Edits to a nanobody against a PaaI family thioesterase

The target is a PaaI family thioesterase from a Syntrophomonadaceae bacterium, possibly one domain of a longer protein.

Target sequence: MSEIENRGLEEELFNVLVEHNLQAPFYNMLGLKPTGLGKGWARYSLTLNRQHCNAQGIPHGGVIATMADTAMGNALGTMGIRPLTAELTLHLINSPQVGAQVVVEAEVVSTGSRLGFTKAIVTCEGRIVATAQGCFVNAGPVGP

Starting nanobody, numbered sequentially along the chain: EVQLVESGGGLVQAGGSLRLSCVASGITYGLLDAAWYRQPPGNERDWVATISLLKEHYADSVKGRFTVSRDNAKNTLYLQMNSLEPEDTATYYCWDFDRKIWGQGTLVTVSS

Backbone model:
């Protein structure tokens, strides 16, 4: 219940976004969990396990990309915008270890009637795992 | 043993200022996503302010009067409280989102 912090959103919008996140099949498959939502901002966590790894036992960069995409899209969601990913740029800097909790923060940089622009930073135990930026189509208002 | 210890609370007249500190000990990396909450007498704990890597957030009731900050070299979270009102009377707690721990609290009393 109190694991997802509301950092100043109207309660109705917060509840809609939480419900969408709890019902998201891909987030559930990965174990990707929202931990905070604020206006123009979102934070997620994921504890890495062997199911997140490539054949060599190294955490897959695609998991990190999914964390960034999710957080950036939901940061736009906190602005009332339903986002569709148009572009995602990811720089993978340090590989996190299996068993570690990885955290992503995202914030909205700019929004317009057609597009939203975001950035994200992914960390693990204080070290930078990745940086990202994204461009999203504004597909209309967030709704139930 | 990771511990958060708040200090700086006390009695202040309305319109006054206080600076709260929350010192983290036993940590291997700094307070990256941390918050201040407050619990008014006989009420539930309310969110006040959060500082993360990218952004600071404030409850509407404290916007413009309170400023959250941190000093990573000292593993310390701060809350600067200006223009205090009697409604700000509460026990103030710090919270670490990564480690999911609370401090013990520091009491702030604002008299009219």
């Amino acid at each position: 219940m109190s694991e997802i912090e509301n950092r100043g959103l109207e309660e109705e919008l917060f509840n809609v976004l939480v419900e969408h996140n709890l019902q998201a099949p891909f987030y559930n498959m990965l174990g990707l969990k929202p931990t905070g939502l604020g206006k123009g901002w979102a934070r997620y966590s994921l504890t890495l396990n062997r199911q997140h790894c490539n054949a060599q036992g190294i955490p897959h960069g695609g998991v990190i990309a999914t964390m960034a995409d999710t957080a950036m899209g939901n940061a736009l969601g906190t602005m009332g915008i339903r986002p569709l990913t148009a572009e995602l740029t990811l720089h993978l800097i340090n590989s996190p270890q299996v068993g570690a909790q990885v955290v992503v923060e995202a914030e909205v940089v700019s929004t317009g009637s057609r597009l939203g622009f975001t950035k994200a930073i992914v960390t693990c135990e204080g070290r930078i795992v990745a940086t990202a930026q994204g461009c999203f189509v504004n597909a209309g208002p967030v709704g139930p | 043993e990771v511990q958060l210890v708040e200090s700086g609370g006390g009695l202040v007249q309305a319109g006054g200022s206080l600076r709260l500190s929350c010192v983290a000990s036993g940590i291997t990396y700094g307070l990256l996503d941390a918050a201040w909450y407050r619990q008014p007498p006989g009420n539930e704990r309310d969110w006040v302010a959060t500082i993360s890597l990218l952004k600071e957030h404030y409850a509407d009731s404290v916007k413009g009067r309170f400023t959250v900050s941190r000093d990573n070299a000292k593993n310390t979270l701060y809350l600067q409280m200006n223009s205090l009102e009697p409604e700000d009377t509460a026990t103030y707690y710090c919270w670490d989102f990564d480690r999911k721990i609370w401090g013990q609290g520091t009491l702030v009393t604002v008299s009219s």

The structures here are computed models, and every change in binding was likewise a prediction, not a measurement.

Trial 1 made the edit Leu54Ile in CDR2 of the starting design, and the result was expected to be a weaker binder. Leu54 had been packing on the target's Glu105, Ala106, Glu107 and Ile121, while its backbone hydrogen-bonded to Glu105. With isoleucine the model did not settle on a reliable docked arrangement, so there are no new contacts to compare. The two side chains are equally greasy and equal in size, differing only in where they branch, so shape may be what mattered. Leu54 stayed.

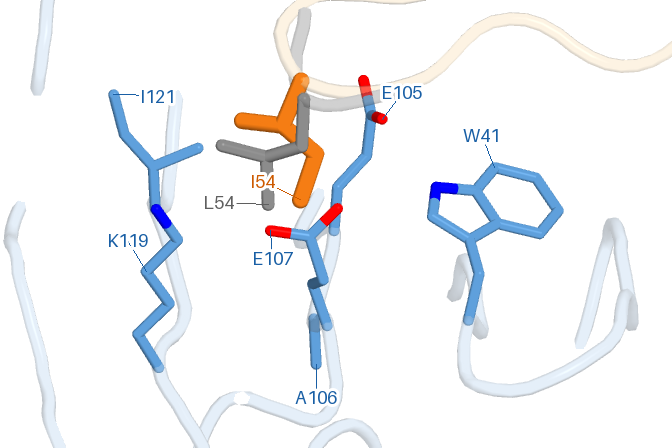
Close-up of Leu54Ile, with the old side chain in gray, the new one in orange and the target's Trp41, Glu105, Ala106, Glu107, Lys119 and Ile121 in blue. Only one of the repeated predictions is pictured each time, with dashes for its possible hydrogen bonds; the description keeps to bonds found in a majority of the models.

Trial 2 put a ring at the same position, Leu54Phe, and this too was expected to reduce affinity. Leu54 had the same contacts to lose as before: the packing on Glu105, Ala106, Glu107 and Ile121 of the target, and the backbone hydrogen bond to Glu105. Once again no dependable pose came out. Phenylalanine is still hydrophobic but bulkier, and a likely reading is that the extra size did not suit this spot. The starting design was still the best design so far.

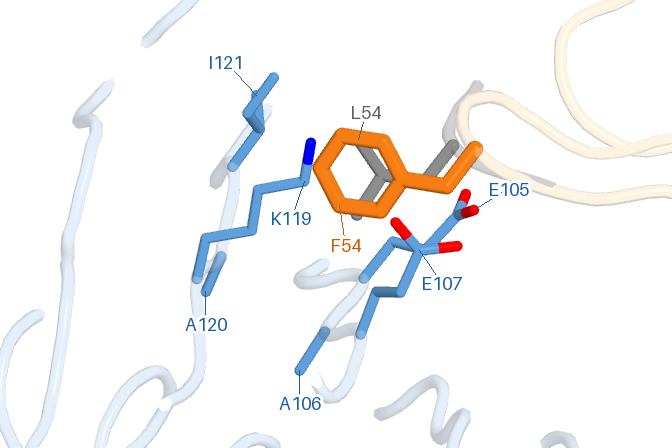
Close-up of Leu54Phe, with the target's Glu105, Ala106, Glu107, Lys119, Ala120 and Ile121.

Trial 3 moved one residue along CDR2 with Lys55Ala, which was predicted to be advantageous. The long, positively charged lysine had been resting against the target's Trp41, and the much smaller alanine still touched that same tryptophan. The contact lists show nothing gained, so they do not account for the improvement by themselves. One possibility is that a small, uncharged side chain sits more comfortably beside an aromatic ring than a charged one that would rather stay in water. Ala55 was carried forward into the best design so far.

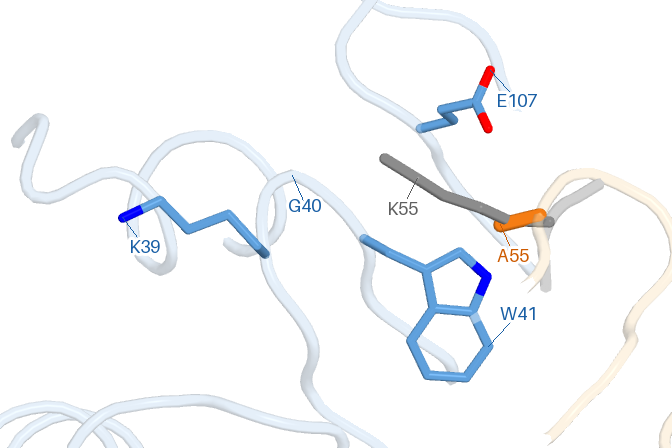
Close-up of Lys55Ala, with the target's Lys39, Gly40, Trp41 and Glu107.

Trial 4 turned to CDR1 with Tyr29Phe, an edit that removes a single hydroxyl group. It was predicted to be severely damaging. Tyr29 had been packing on the target's Glu125 and Gly126, and with phenylalanine the model gave no trustworthy pose. No hydrogen bond from Tyr29 to the target had been listed, so the contacts do not explain why so small a change should cost so much. Tyr29 was kept.

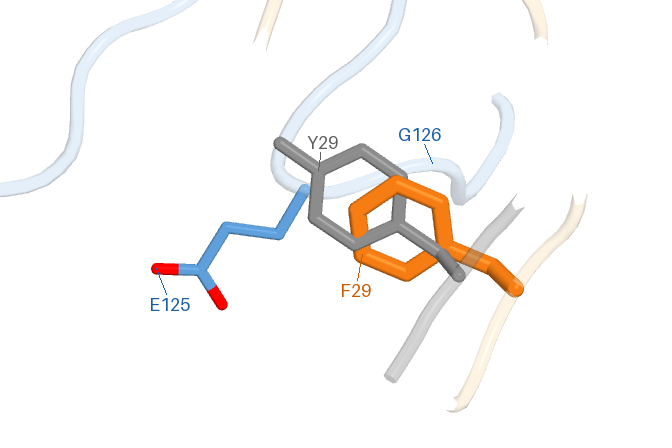
Close-up of Tyr29Phe, with the target's Glu125 and Gly126.

Trial 5 reversed a charge in CDR2 with Glu56Lys, and it was predicted to be tolerated, with affinity about unchanged. Glu56 had no steady contact with the target, and neither did the lysine that replaced it. A side chain that does not reach the target probably has little say in binding, whatever its charge. With no gain to bank, Glu56 remained in the best design so far.

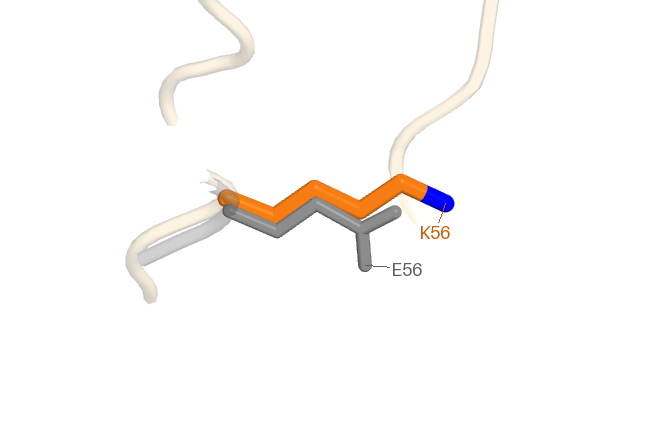
Close-up of Glu56Lys, where no target residue is close enough to be drawn.

Trial 6 tested a larger, aromatic side chain in CDR2 with Leu53Tyr, and it came out as a predicted loss. On paper the new residue did well: its backbone kept the hydrogen bond to the target's Glu105, its side chain now packed on Ile121 and Thr123, and the binder's Thr50 picked up a hydrogen bond to the target's Glu5. On the other side of the ledger, the binder's Ala55 lost its contact with the target's Trp41. That loss may have outweighed the gains, though the contacts alone cannot settle it. Leu53 stayed in place.

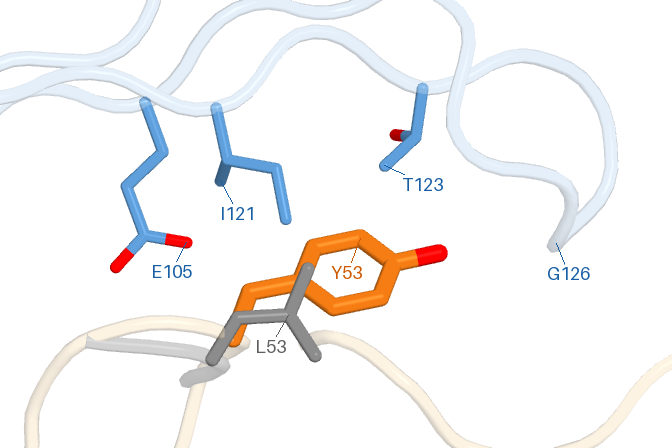
Close-up of Leu53Tyr, with the target's Glu105, Ile121, Thr123 and Gly126.

Trial 7 went back to position 54 with Leu54Tyr, and it was expected to be a much weaker binder. The leucine still packed on the target's Glu105, Ala106, Glu107 and Ile121 and still made its backbone hydrogen bond to Glu105. With tyrosine, no reliable pose emerged. Tyrosine is both larger than leucine and more polar, and either property could plausibly be a poor match for a place where a medium-sized greasy side chain had been packed. The best design so far kept Leu54.

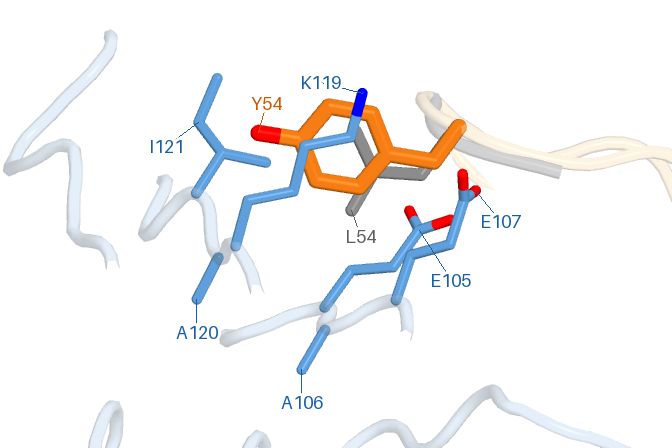
Close-up of Leu54Tyr, with the target's Glu105, Ala106, Glu107, Lys119, Ala120 and Ile121.

Trial 8 made two edits together, Leu54Glu in CDR2 and Phe97Pro in CDR3, and the pair was expected to reduce affinity drastically. Leu54 had its usual packing and backbone hydrogen bond, while Phe97 had been packing on the target's Glu5, Arg7 and Arg43. Neither new residue could be placed with any confidence. A glutamate at 54 would bring negative charge towards the target's Glu105 and Glu107, which probably repels, and proline gives up the aromatic ring at 97. Since the edits were made together, the loss cannot be divided between them. Neither was kept.

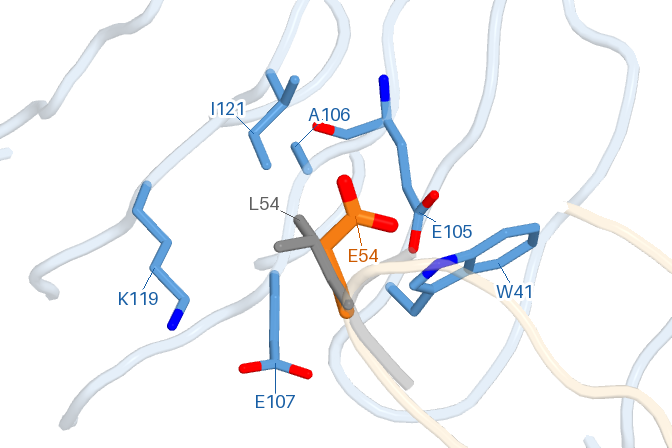
Close-up of Leu54Glu, laid onto the earlier design's pose, with the target's Trp41, Glu105, Ala106, Glu107, Lys119 and Ile121.

Trial 9 replaced a small polar residue in CDR2 with a greasy one, Ser52Ile, and a large loss was predicted. Ser52 had been making a hydrogen bond to the target's Glu105. Isoleucine's side chain cannot form hydrogen bonds, and it is bulkier too, so the likely problem is that a charged partner was left without its polar contact. The model found no firm pose for the variant, and Ser52 was retained.

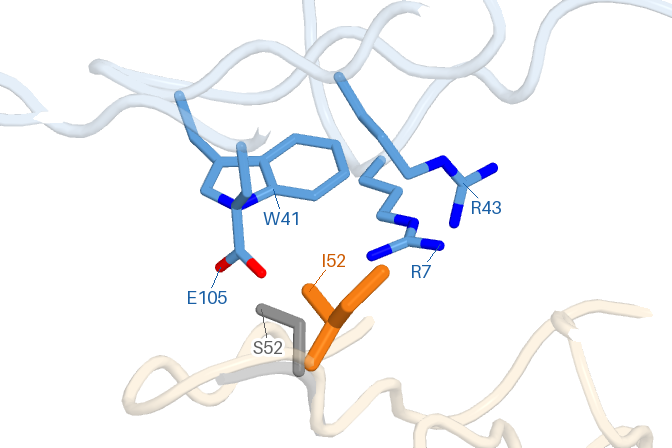
Close-up of Ser52Ile, laid onto the earlier design's pose, with the target's Arg7, Trp41, Arg43 and Glu105.

Trial 10 returned to position 56, this time with Glu56Pro, which was predicted to be highly damaging. Glu56 had no steady contact with the target, so no direct interaction was there to be lost. Lysine had been tolerated at this same position, which suggests the trouble lay with proline itself rather than with the missing glutamate. Proline restricts the backbone, and it may have disturbed the shape of CDR2, although without a dependable pose this remains a guess. Glu56 stayed.

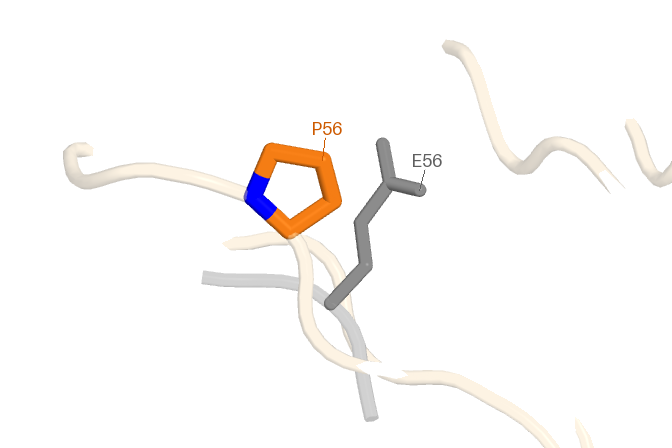
Close-up of Glu56Pro, where no target residue is close enough to be drawn.

Trial 11 combined two CDR2 edits, Thr50Pro and Ser52Leu, and the double variant was expected to bind far more weakly. Thr50 had been packing on the target's Arg7, and Ser52 had been hydrogen-bonded to the target's Glu105. Neither replacement settled into a reliable pose. Leucine, like the isoleucine tried at 52 before it, cannot replace serine's hydrogen bond, so it probably contributed to the loss. How much was due to the proline at 50 is unknown, because that edit was not tested alone. The best design so far was unchanged.

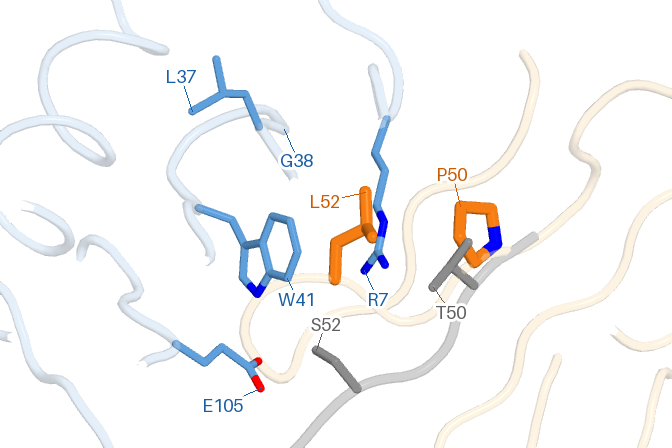
Close-up of Ser52Leu and Thr50Pro, laid onto the earlier design's pose, with the target's Arg7, Leu37, Gly38, Trp41 and Glu105.

Trial 12 exchanged one aromatic residue for a larger one in CDR3, Phe97Trp, and it was expected to enhance affinity. Phe97 had packed on the target's Glu5, Arg7 and Arg43. Trp97 packed on Met1, Glu5 and Arg43 and added a hydrogen bond to Glu5, something phenylalanine's side chain cannot do. Elsewhere, the binder's Thr50 gained a hydrogen bond to Glu5 and its Ser52 one to Arg7, while its Asp33 came close to Glu5, a pairing of like charges that is probably unfavorable. The larger ring and its extra polar contact plausibly account for some of the gain. Trp97 joined Ala55 in the best design so far.

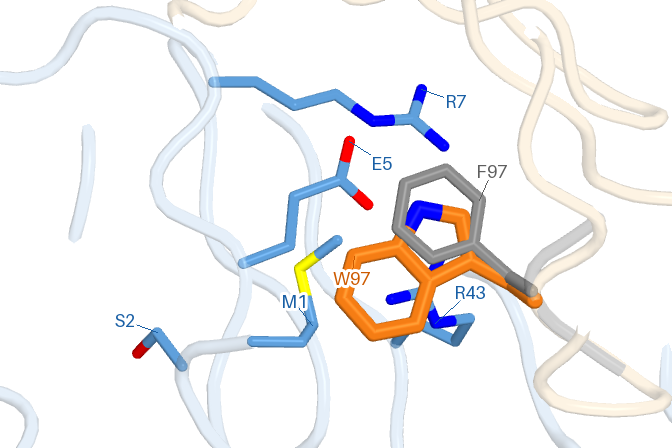
Close-up of Phe97Trp, with the target's Met1, Ser2, Glu5, Arg7 and Arg43.

Trial 13 placed a ring in CDR1 with Leu32Phe, and the result was expected to be a weaker binder. Leu32 had made only marginal contact with the target's Gly126, whereas the phenylalanine packed against it properly. More contact did not bring a better prediction, and nothing in the contacts says why. Leu32 was kept.

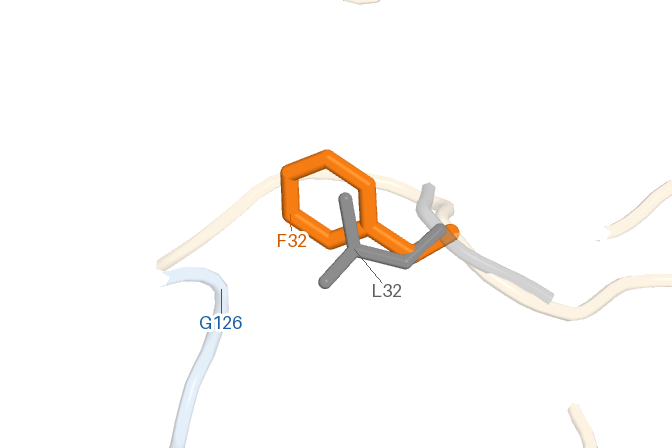
Close-up of Leu32Phe, with the target's Gly126.

Trial 14 repeated Leu54Phe, now in the design carrying Ala55 and Trp97, and a large drop in affinity was predicted. Leu54 was making the same contacts as at the start, with its side chain against Glu105, Ala106, Glu107 and Ile121 of the target and its backbone hydrogen-bonded to Glu105. Phenylalanine again gave no trustworthy pose. The earlier inference still fits: the ring is probably too bulky here, and the edits made since had not created room for it. Leu54 remained.

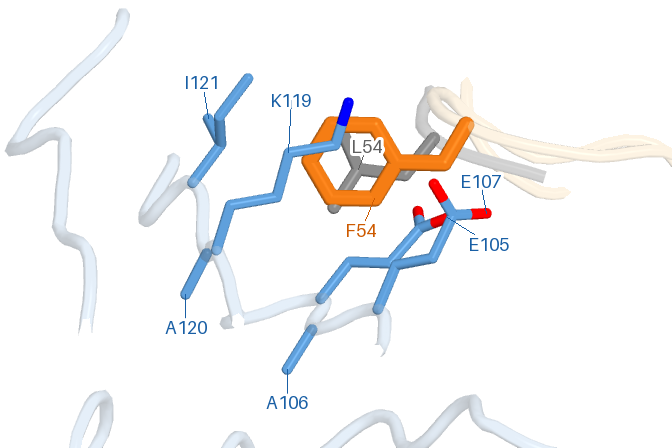
Close-up of Leu54Phe in the later design, with the target's Glu105, Ala106, Glu107, Lys119, Ala120 and Ile121.

Trial 15 tried a charged residue in CDR1, Leu32Glu, and the predicted affinity was essentially the same. Leu32 had only grazed the target's Gly126, and the glutamate only grazed Thr123 and Gly126. With so little contact either way, the change from greasy to negatively charged probably had little to act on. Leu32 stayed in the best design so far.

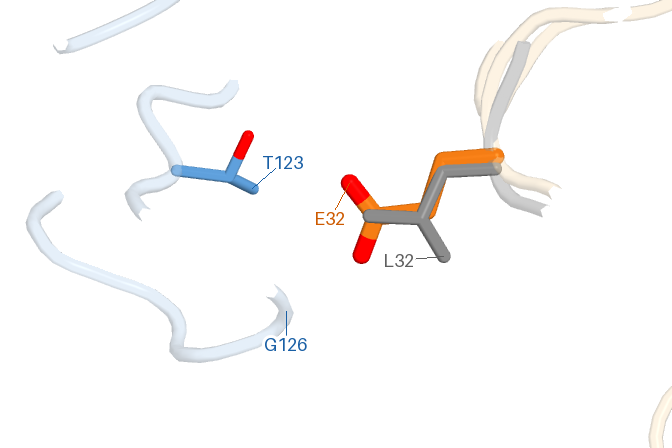
Close-up of Leu32Glu, with the target's Thr123 and Gly126.

Trial 16 paired His57Leu in CDR2 with Asp98Tyr in CDR3, and together they gave a predicted gain. His57 had packed on the target's Arg7 and Trp41 and hydrogen-bonded to Arg7; Leu57 kept the packing but not the hydrogen bond. Asp98 had no steady contact in this design, while Tyr98 packed on the target's Val103 and hydrogen-bonded to Thr123. Around them, the binder's Trp95 gained a hydrogen bond to Glu5, Thr50 switched its hydrogen bond from Glu5 to Arg7, and Ser52 lost its bond to Arg7. Asp33 no longer packed on Arg43 and now lay near Glu105, another like charge. Tyr98's new contacts are a plausible source of the gain, but the edits were not separated. Both were carried forward.

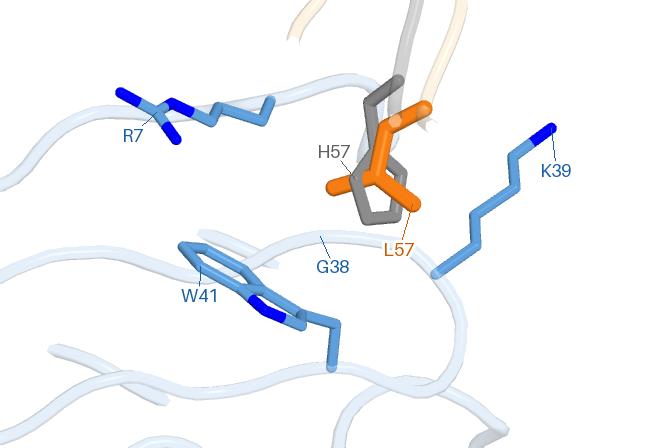
Close-up of His57Leu, with the target's Arg7, Gly38, Lys39 and Trp41.

Trial 17 repeated Tyr29Phe in this newer design, and it was predicted to be neutral. Phenylalanine packed on the target's Glu125 and Gly126 just as tyrosine had. The hydroxyl therefore seems to matter little in this setting, which leaves the heavy loss predicted for the same edit earlier unexplained and perhaps dependent on the rest of the design. Tyr29 was kept, as there was nothing to gain.

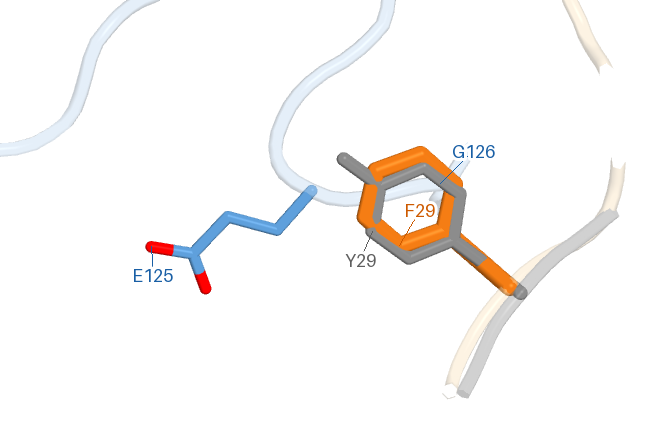
Close-up of Tyr29Phe in the newer design, with the target's Glu125 and Gly126.

The overall best was therefore the design from trial 16, which carries Lys55Ala, His57Leu, Phe97Trp and Asp98Tyr and is expected to be a much stronger binder than the starting nanobody.

Final nanobody sequence: EVQLVESGGGLVQAGGSLRLSCVASGITYGLLDAAWYRQPPGNERDWVATISLLAELYADSVKGRFTVSRDNAKNTLYLQMNSLEPEDTATYYCWDWYRKIWGQGTLVTVSS

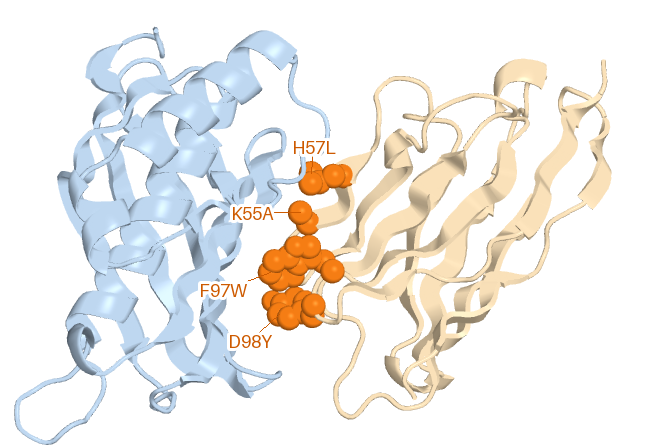
The whole final complex, with the target in pale blue, the binder in pale orange and the side chains that differ from the start as orange spheres.

As for what this target wants from a binder, the predictions favor leucine at position 54 above all. It packs among the target's Glu105, Ala106, Glu107, Ala120 and Ile121, and isoleucine, phenylalanine and tyrosine there were all predicted to be worse, as was glutamate in a paired edit. Next to it, position 52 favors a small polar residue: serine hydrogen-bonds to Glu105, and greasy replacements did badly, one alone and one in a pair. Leucine was preferred to tyrosine at 53.

In CDR3, position 97 favors a large aromatic side chain, with tryptophan ahead of phenylalanine; in the final model it packs on the target's Thr35, Arg43 and Val103. Tyrosine at 98 and leucine at 57 are favored as a pair, with their separate shares unknown. Near the target's Trp41, alanine at 55 was preferred to lysine. Asp33 forms salt bridges with the target's Arg7 and Arg43 in the final model, which suggests a negative charge is useful there, though no edit tested it.

Position 29 favors an aromatic residue against Glu125 and Gly126. Tyrosine is the safer choice, since phenylalanine was neutral in one design and very costly in another. At the edges, position 56 accepted either charge but not proline, and position 32 accepted leucine or glutamate but not phenylalanine. The things to avoid, then, are changes of shape or size at 54, the loss of serine's hydrogen bond at 52, proline in CDR2, and the assumption that more contact always means a better prediction.